The target is an ABM domain-containing protein: MSRFAPHLAPPYHAVIFTSLRRDGAPEDGYDAMAEEMAQRAARQPGYLGHESSRDADGFGITVSYWRDAEAVSGWKQEARHLLAQRLGRDRWYHHYVLRVACVERAYDGPEGR

The starting binder is a nanobody, numbered sequentially along its chain: QVQLVESGGGMVQPGGSLRLSCAASGFTFNAPIMSWVRRAPGKGPEWVSTINLNNDYISYADSVKGRFTISRDNAKNTLYLQMNSLKPEDTALYYCATLTITRSGSSYHWGQGTQVTVSS

Here is the predicted structure of the unmutated complex.
Amino acid sequence: MSRFAPHLAPPYHAVIFTSLRRDGAPEDGYDAMAEEMAQRAARQPGYLGHESSRDADGFGITVSYWRDAEAVSGWKQEARHLLAQRLGRDRWYHHYVLRVACVERAYDGPEGR
Amino acid sequence: QVQLVESGGGMVQPGGSLRLSCAASGFTFNAPIMSWVRRAPGKGPEWVSTINLNNDYISYADSVKGRFTISRDNAKNTLYLQMNSLKPEDTALYYCATLTITRSGSSYHWGQGTQVTVSS
């Protein structure tokens, strides 16, 4: 079982969400919100996969992959509406950074792929 | 439990055609990404083709472009690979793979594969 996004032929887009999670109780709703966001992203036009990891100190990175800029824009609108309904991102995070990038090249490893 | 069953493999002469199928069961067929991957004798896995849920992203490895066509029928929970103009280099065990969504990312599921052999 692999945690990797599927093999994708560039070019495509990546949305990179890096965040530091506030301390919270296990049932504070964050896990449910994160699961709903992943499921909603997966149903958006142009979704191509995602990868995510968060360490014990609450520092996390989620990368989602999208066909093009239009798909990224559509997802951003959907995500904004969902978070507005579920309390703002300020309640979940001390700090976050969102980056949008175009992936021009991608390579598998280690040597011999 | 997700289960994938590939079929349609066989022996064929160079220049021939085969159509592979992958039947999915054990989940509602809303897999956002499905792929074909092949493993030739003595080699590691090689990605062949990927299709997304709404068919608005389709991609192929350079080695198969123009000869292979991926498609999916979401009502039948089935992924297809039409392989034309087959070459001996296409000889491999062909797997379908599907993506399921978890909080931490993707989780790929693979079938057992179907053998394609291209030889005189």

Every structure and binding outcome described here is predicted by computation, not measured.

What happens when the binder's CDR2 takes the substitution Tyr57Ala?

Prediction: Computed affinity increases, and this variant becomes the working design. Tyr57 lies against target Leu8, Leu48 and Arg67 and hydrogen-bonds to the Ala9 backbone. Alanine keeps the Leu48 and Arg67 contacts and adds Gly46, while binder Trp47 and Thr50 take over at target Leu8 and binder Ile33 reaches target Tyr47. The smaller side chain may let its neighbors settle closer.

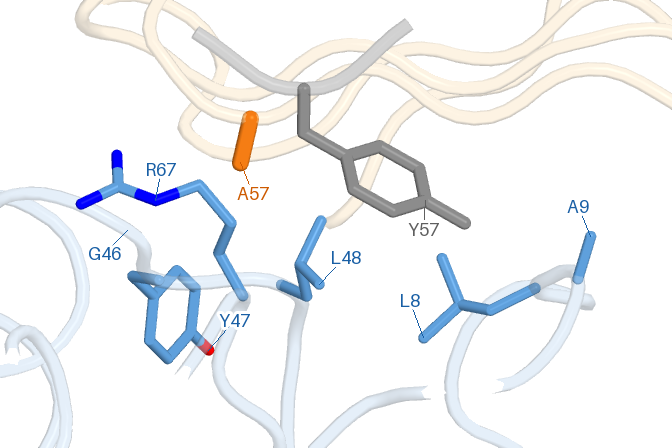
Tyr57Ala near target Leu8, Gly46, Leu48 and Arg67, with the old side chain gray, the new one orange and target residues blue. Throughout, dashed lines are the polar contacts of just the one model drawn; the text counts only contacts that most of the models share.

How does the design respond to Phe29Ser, Pro32Val and Ile33Leu in CDR1, with Asp56Gly in CDR2?

Prediction: The set is predicted to be deleterious and is dropped. Glycine gives up Asp56's salt bridge to target Arg67 and its hydrogen bond to the Gly46 backbone. The binder shifts, with Val32 losing target Ala42 and Leu33 holding Tyr47 but not Pro6 or Leu48. Position 29 has no stable contact either way. The missing carboxylate is a plausible cause, though it is not isolated here.

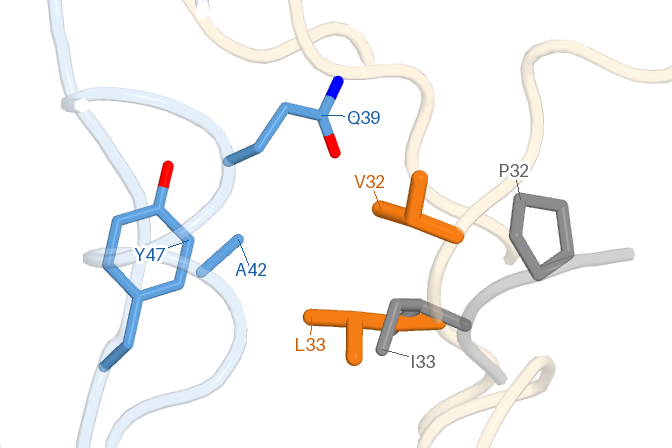
Ile33Leu and Pro32Val near target Gln39, Ala42 and Tyr47, with the old binder superimposed on the new pose.

What follows from Phe29Gln in CDR1, Ala57Trp in CDR2, and Ile101Ser and His109Ile in CDR3?

Prediction: Predicted affinity decreases sharply, so the working design stands. No reliable complex emerges, leaving only the old contacts as clues. Tryptophan may crowd the spot where Ala57 meets target Gly46, Leu48 and Arg67, and serine lacks the nonpolar bulk that Ile101 sets against target Ala38, Gln39 and His50. Binder Phe29 and His109 have no lasting contacts to lose.

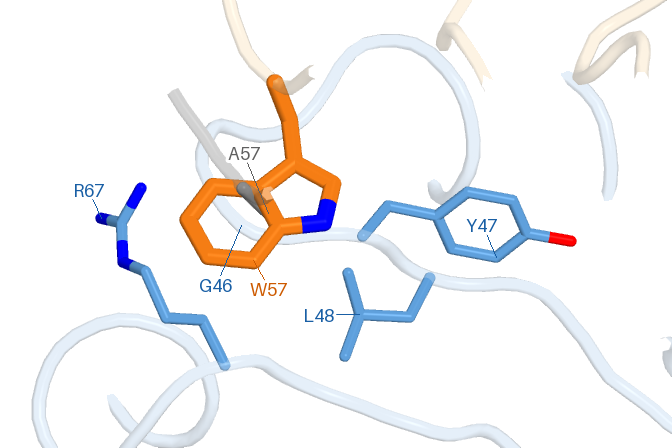
Ala57Trp beside target Gly46, Tyr47, Leu48 and Arg67.

What is the effect of Asn54Phe and Asp56Leu, both in CDR2?

Prediction: The pair is computed to be strongly unfavorable and is not kept. In the working design, Asn54 hydrogen-bonds to the backbone of target Arg43, while Asp56 bonds to that of Gly46 and pairs with the charge of Arg67. The variant cannot be placed with confidence, but its hydrophobic side chains could supply none of these polar interactions.

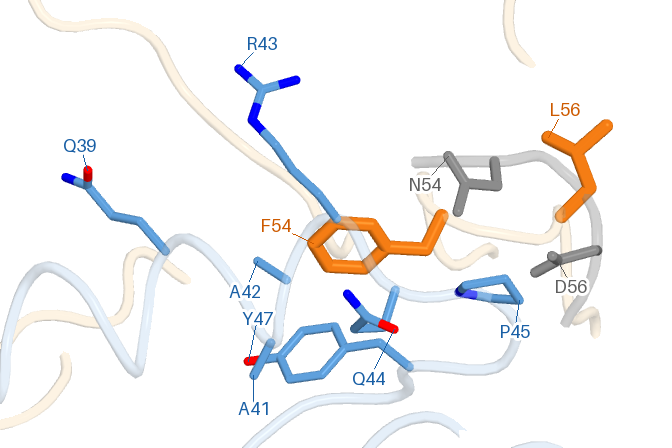
Asn54Phe and Asp56Leu near target Ala42, Arg43 and Pro45, with the variant overlaid on the earlier pose.

How do the CDR1 substitutions Phe29Gln and Pro32Leu fare?

Prediction: Predicted affinity decreases, and neither is retained. Pro32 rests on Ala42 in a target helix, whereas leucine only grazes Gln39 and Ala42. The binder moves, and its Ile33 loses target Pro6 and Leu48. Since position 29 makes no steady contact before or after, the loss of the compact, rigid proline seems the likelier cause.

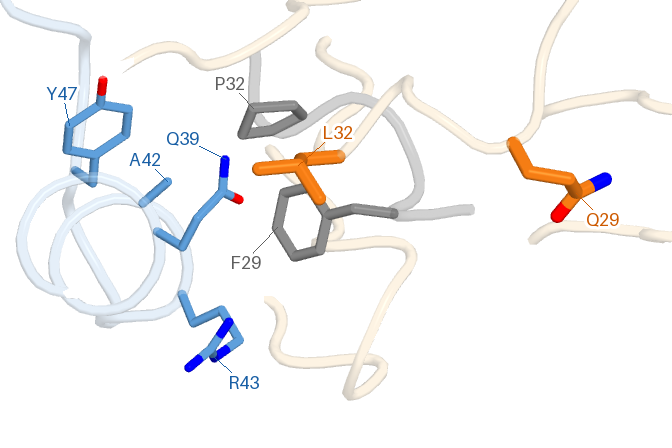
Pro32Leu and Phe29Gln with target Gln39, Ala42, Arg43 and Tyr47.

What does Pro32Ala in CDR1 do alongside Ser106Pro in CDR3?

Prediction: This variant is predicted to be highly deleterious and is set aside. Its binding mode is uncertain. Proline has neither a hydroxyl nor a backbone NH, so it may forfeit Ser106's hydrogen bond to target His50 and bend the loop. Alanine also replaces the ring that touches target Ala42, and either change could be responsible.

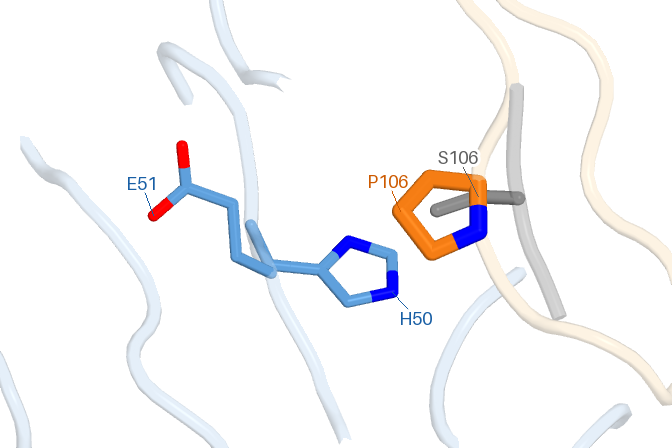
Ser106Pro next to target His50 and Glu51.

What if Ile33Gln in CDR1, Ala57Trp and Ser59Ile in CDR2, and Tyr108Ile in CDR3 are combined?

Prediction: The combination is computed to be unfavorable, leaving the working design unchanged. In a shifted pose, Gln33 trades nonpolar contact with target Pro6, Tyr47 and Leu48 for a hydrogen bond to the Tyr47 backbone. Trp57 meets target Pro45 instead of alanine's partners, and Ile59 loses serine's bond to the target Ala9 backbone. Ile108 keeps only Pro6 of the target's N-terminal segment. The losses are too scattered to blame on one substitution.

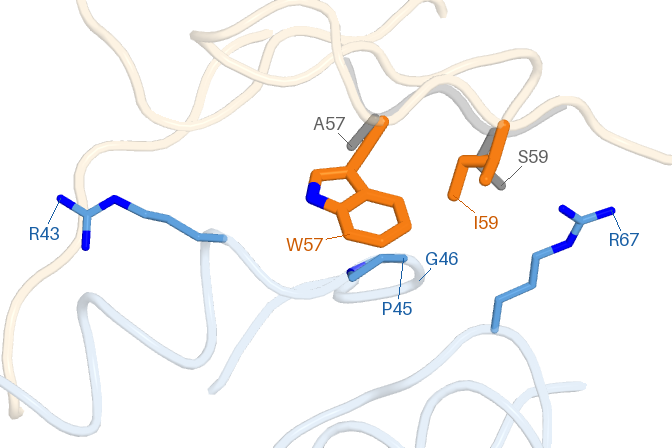
Ala57Trp and Ser59Ile near target Pro45, Gly46 and Arg67, with the old binder superimposed on the new pose.

What results from Ile33Leu in CDR1 with Ser104Tyr in CDR3?

Prediction: The pair is predicted to be beneficial, and both enter the working design. Leucine preserves isoleucine's hydrophobic contacts with target Pro6, Tyr47 and Leu48. Position 104, previously without a stable partner, forms a main-chain hydrogen bond with Ser52 in a target strand. Binder Arg103 gains a salt bridge to target Asp31, although Ile101 exchanges target Ala38 and Gln39 for Ala42, and Tyr108 leaves target Pro6. CDR3 may be seated better, but neither substitution can be credited alone.

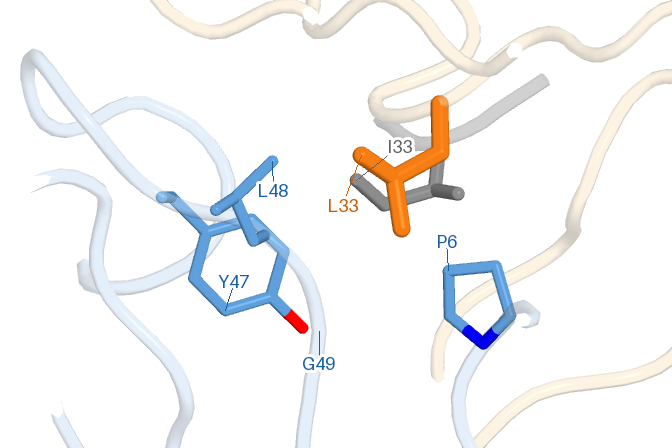
Ile33Leu among target Pro6, Tyr47, Leu48 and Gly49.

How do Leu99Met, Thr102Ser, Gly105Tyr and Ser107Tyr, all in CDR3, affect the design?

Prediction: Predicted affinity increases, and all four are carried forward. Where glycine and serine only brush the target, Tyr105 now lies against its Met1 and Arg3, and Tyr107 against Met1. Met99 still touches target Pro6, and Ser102 keeps a bond from its backbone to target His50. Binder Ile101 regains target Ala38 and Gln39, while binder Asn54 and Tyr104 lose their hydrogen bonds. Aromatic rings suit the long side chains of methionine and arginine, which may explain the gain, though the tyrosines are not tested separately.

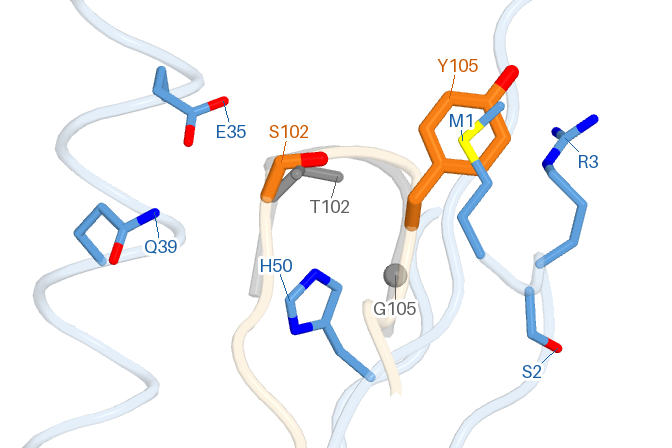
Thr102Ser and Gly105Tyr with target Met1, Arg3, Glu35 and His50.

What comes of Leu33Gly in CDR1 and Tyr105Gly in CDR3?

Prediction: The change is computed to be very unfavorable and is discarded. No dependable pose is found. The glycines remove both the leucine that meets target Pro6, Tyr47 and Leu48 and the ring that covers Met1 and Arg3. Less buried surface and more flexible loops could both contribute.

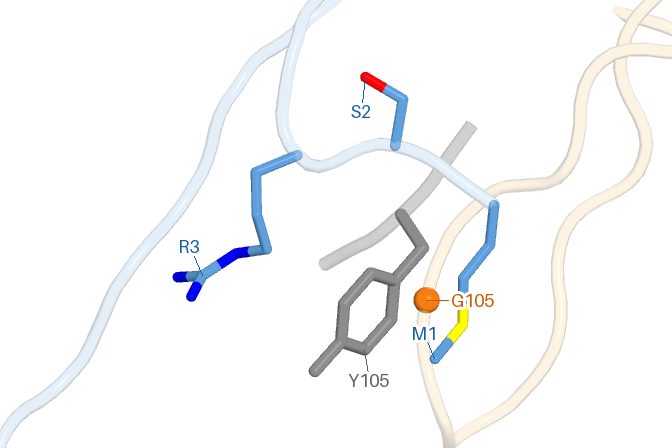
Tyr105Gly near target Met1, Ser2 and Arg3, with the variant overlaid on the earlier pose.

How does Pro32Leu in CDR1 fare with Arg103Lys, Tyr105Gly and Tyr107Asn in CDR3?

Prediction: Predicted affinity decreases steeply, and the working design stays. Leu32 loses proline's contacts with target Ala42 and Tyr47. Gly105 gives up target Met1 and Arg3, though its backbone bonds to His50. By contrast, Lys103 preserves the salt bridge to target Asp31, and Asn107 still reaches Met1. This points tentatively to positions 32 and 105, and shows that keeping the charge pair is not enough.

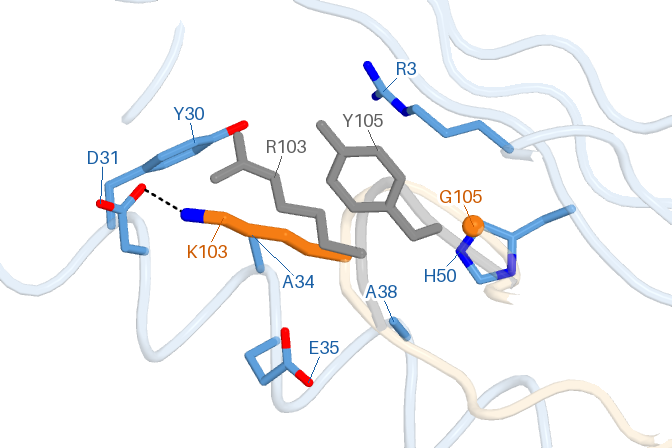
Arg103Lys and Tyr105Gly with target Arg3, Asp31, Glu35 and His50.

What does Asp56His in CDR2 do on its own?

Prediction: It is predicted to be strongly deleterious and is not adopted. Aspartate touches target Pro45, hydrogen-bonds to Gly46 and Arg67, and forms a salt bridge with the latter. Histidine holds none of these. The binder shifts, and its Pro32 loses target Ala42 and Tyr47. Because this substitution comes alone, the effect traces to position 56, where a small, negatively charged side chain appears to anchor the pose.

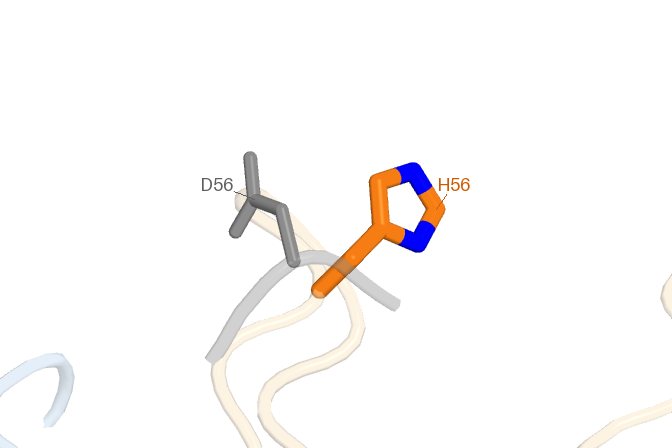
Asp56His, with the old binder superimposed on the new pose and no target residue near enough to draw.

What happens with Asp56Gly and Ala57Tyr in CDR2 plus Ser102Thr and Tyr105Gly in CDR3?

Prediction: Computed affinity decreases greatly, so none is kept. The binder is displaced, and neither glycine engages the target, which removes the salt bridge to its Arg67 and the ring on Met1 and Arg3. Tyr57 retains target Gly46 and Arg67 but not Leu48, while Thr102 loses the bond to target His50 and merely skims Glu35. The result fits a need for Asp56, although the other changes may add to it.

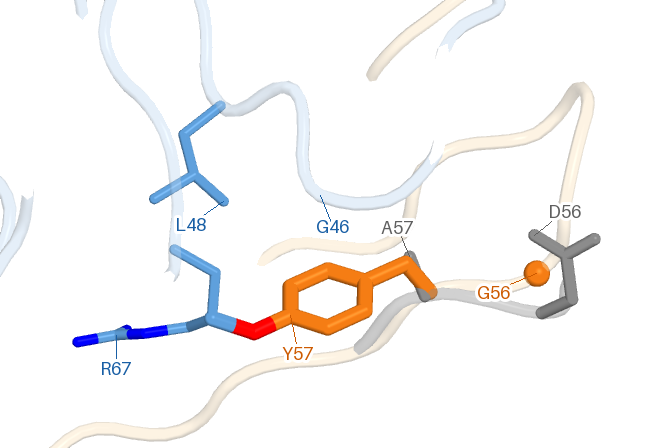
Ala57Tyr and Asp56Gly near target Gly46, Leu48 and Arg67, with the old binder superimposed on the new pose.

What is the outcome of Ala57Glu in CDR2 with Ile101Gln, Arg103Thr and Tyr108Phe in CDR3?

Prediction: The set is computed to be highly unfavorable and is left behind. With no trustworthy model of the complex, the reasons can only be inferred. Threonine cannot replace Arg103's charge opposite target Asp31, and glutamine puts a polar group where Ile101 meets target Ala38 and Ala42. Glutamate brings bulk and charge near target Leu48, which nearby Arg67 may not offset. Position 108, beside target Ser2, loses only a hydroxyl.

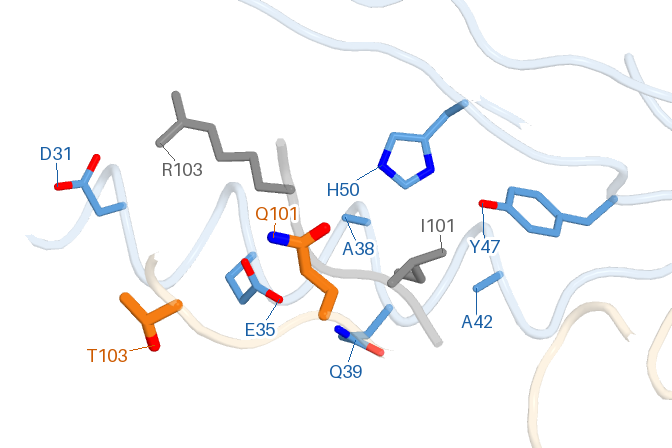
Ile101Gln and Arg103Thr near target Asp31, Ala38, Gln39 and His50, with the variant overlaid on the earlier pose.

How does the design take Pro32Met in CDR1 and Arg103Ser in CDR3?

Prediction: The pair is predicted to be severely deleterious, and the working design holds. Methionine fails to keep proline's contacts with target Ala42 and Tyr47. Ser103 still touches target Ala34 and hydrogen-bonds to Glu35 and Ser52, but the Asp31 salt bridge is gone, and binder Tyr104 comes away from target Ser52 and Ser53. The new hydrogen bonds apparently do not make up for these losses.

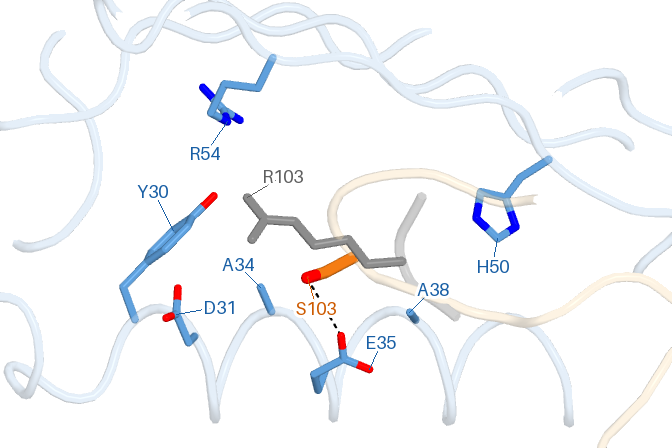
Arg103Ser among target Asp31, Ala34, Glu35 and His50.

What follows when Pro32Lys in CDR1 accompanies Tyr107Phe in CDR3?

Prediction: There is a large decrease in predicted affinity, and both are dropped. The variant has no convincing placement on the target. Phenylalanine retains a ring that could cover target Met1, whereas lysine puts a long, charged chain where proline meets Ala42 and Tyr47. Pro32Lys is thus the stronger suspect, but a role for the tyrosine hydroxyl is not excluded.

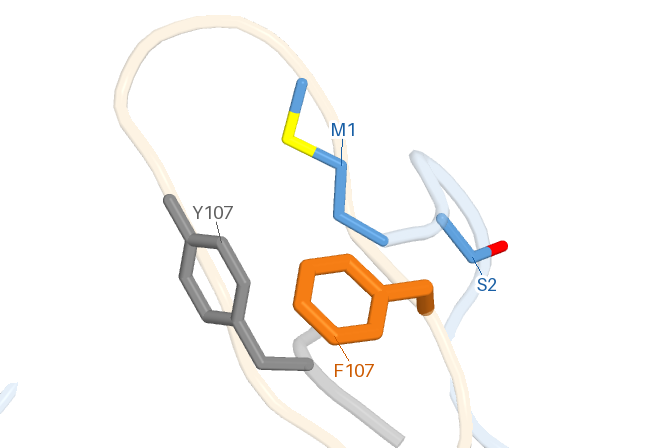
Tyr107Phe near target Met1 and Ser2, with the variant overlaid on the earlier pose.

What do Pro32Arg in CDR1 and Ile101Thr in CDR3 do together?

Prediction: They are computed to be strongly unfavorable and are not retained. Again the pose is unreliable. Arginine probably fits poorly in proline's place at target Ala42 and Tyr47, and threonine offers less nonpolar surface than isoleucine to target Ala38, Gln39, Ala42 and His50. Both changes bear on the same helix, and their effects cannot be separated.

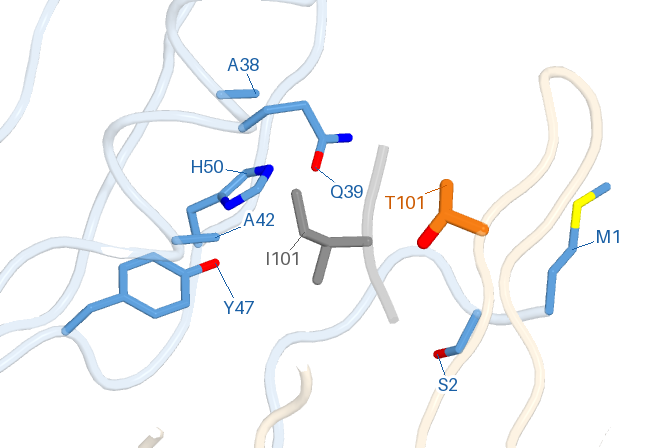
Ile101Thr near target Ala38, Gln39, Ala42 and His50, with the variant overlaid on the earlier pose.

The best design overall carries Ile33Leu, Tyr57Ala, Leu99Met, Thr102Ser, Ser104Tyr, Gly105Tyr and Ser107Tyr. Its interface is modelled with confidence, and its predicted affinity is far above that of the starting nanobody.

Its sequence is: QVQLVESGGGMVQPGGSLRLSCAASGFTFNAPLMSWVRRAPGKGPEWVSTINLNNDAISYADSVKGRFTISRDNAKNTLYLQMNSLKPEDTALYYCATMTISRYYSYYHWGQGTQVTVSS

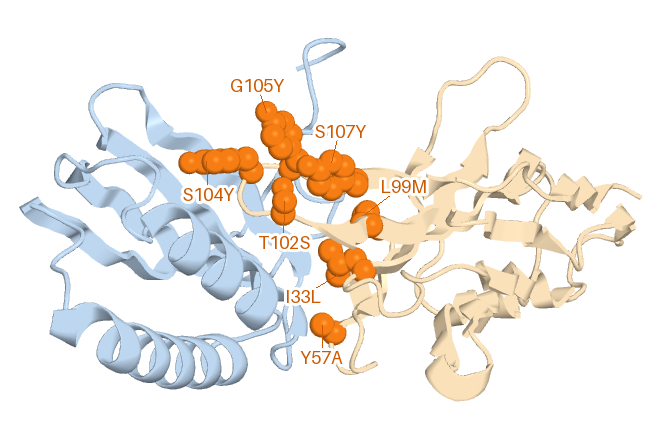
The whole final complex, with the target pale blue, the binder pale orange and side chains that differ from the start as orange spheres.

Against this target, the predictions favor a CDR2 with aspartate at 56, paired with target Arg67, and a small side chain such as alanine at 57, against target Gly46 and Leu48. These are the best-supported preferences, since each rests on a single substitution. Nearby, binder Ser59 and Asn52 hydrogen-bond to the target backbone, and framework Trp47 covers target His7, Leu8 and Ala9.

Evidence from combined substitutions favors proline at 32 against target Ala42 and Tyr47, leucine or isoleucine at 33 against target Pro6, Tyr47 and Leu48, and a nonpolar isoleucine at 101 on the target helix. It also favors a positive charge at 103 opposite target Asp31, with tyrosines at 104 along the target strand and at 105 and 107 over the target's N-terminus.

The predictions argue against replacing binder Asp56 or Pro32, enlarging residue 57, making 33 or 101 polar, cutting 33 or 105 back to glycine, or putting proline at 106.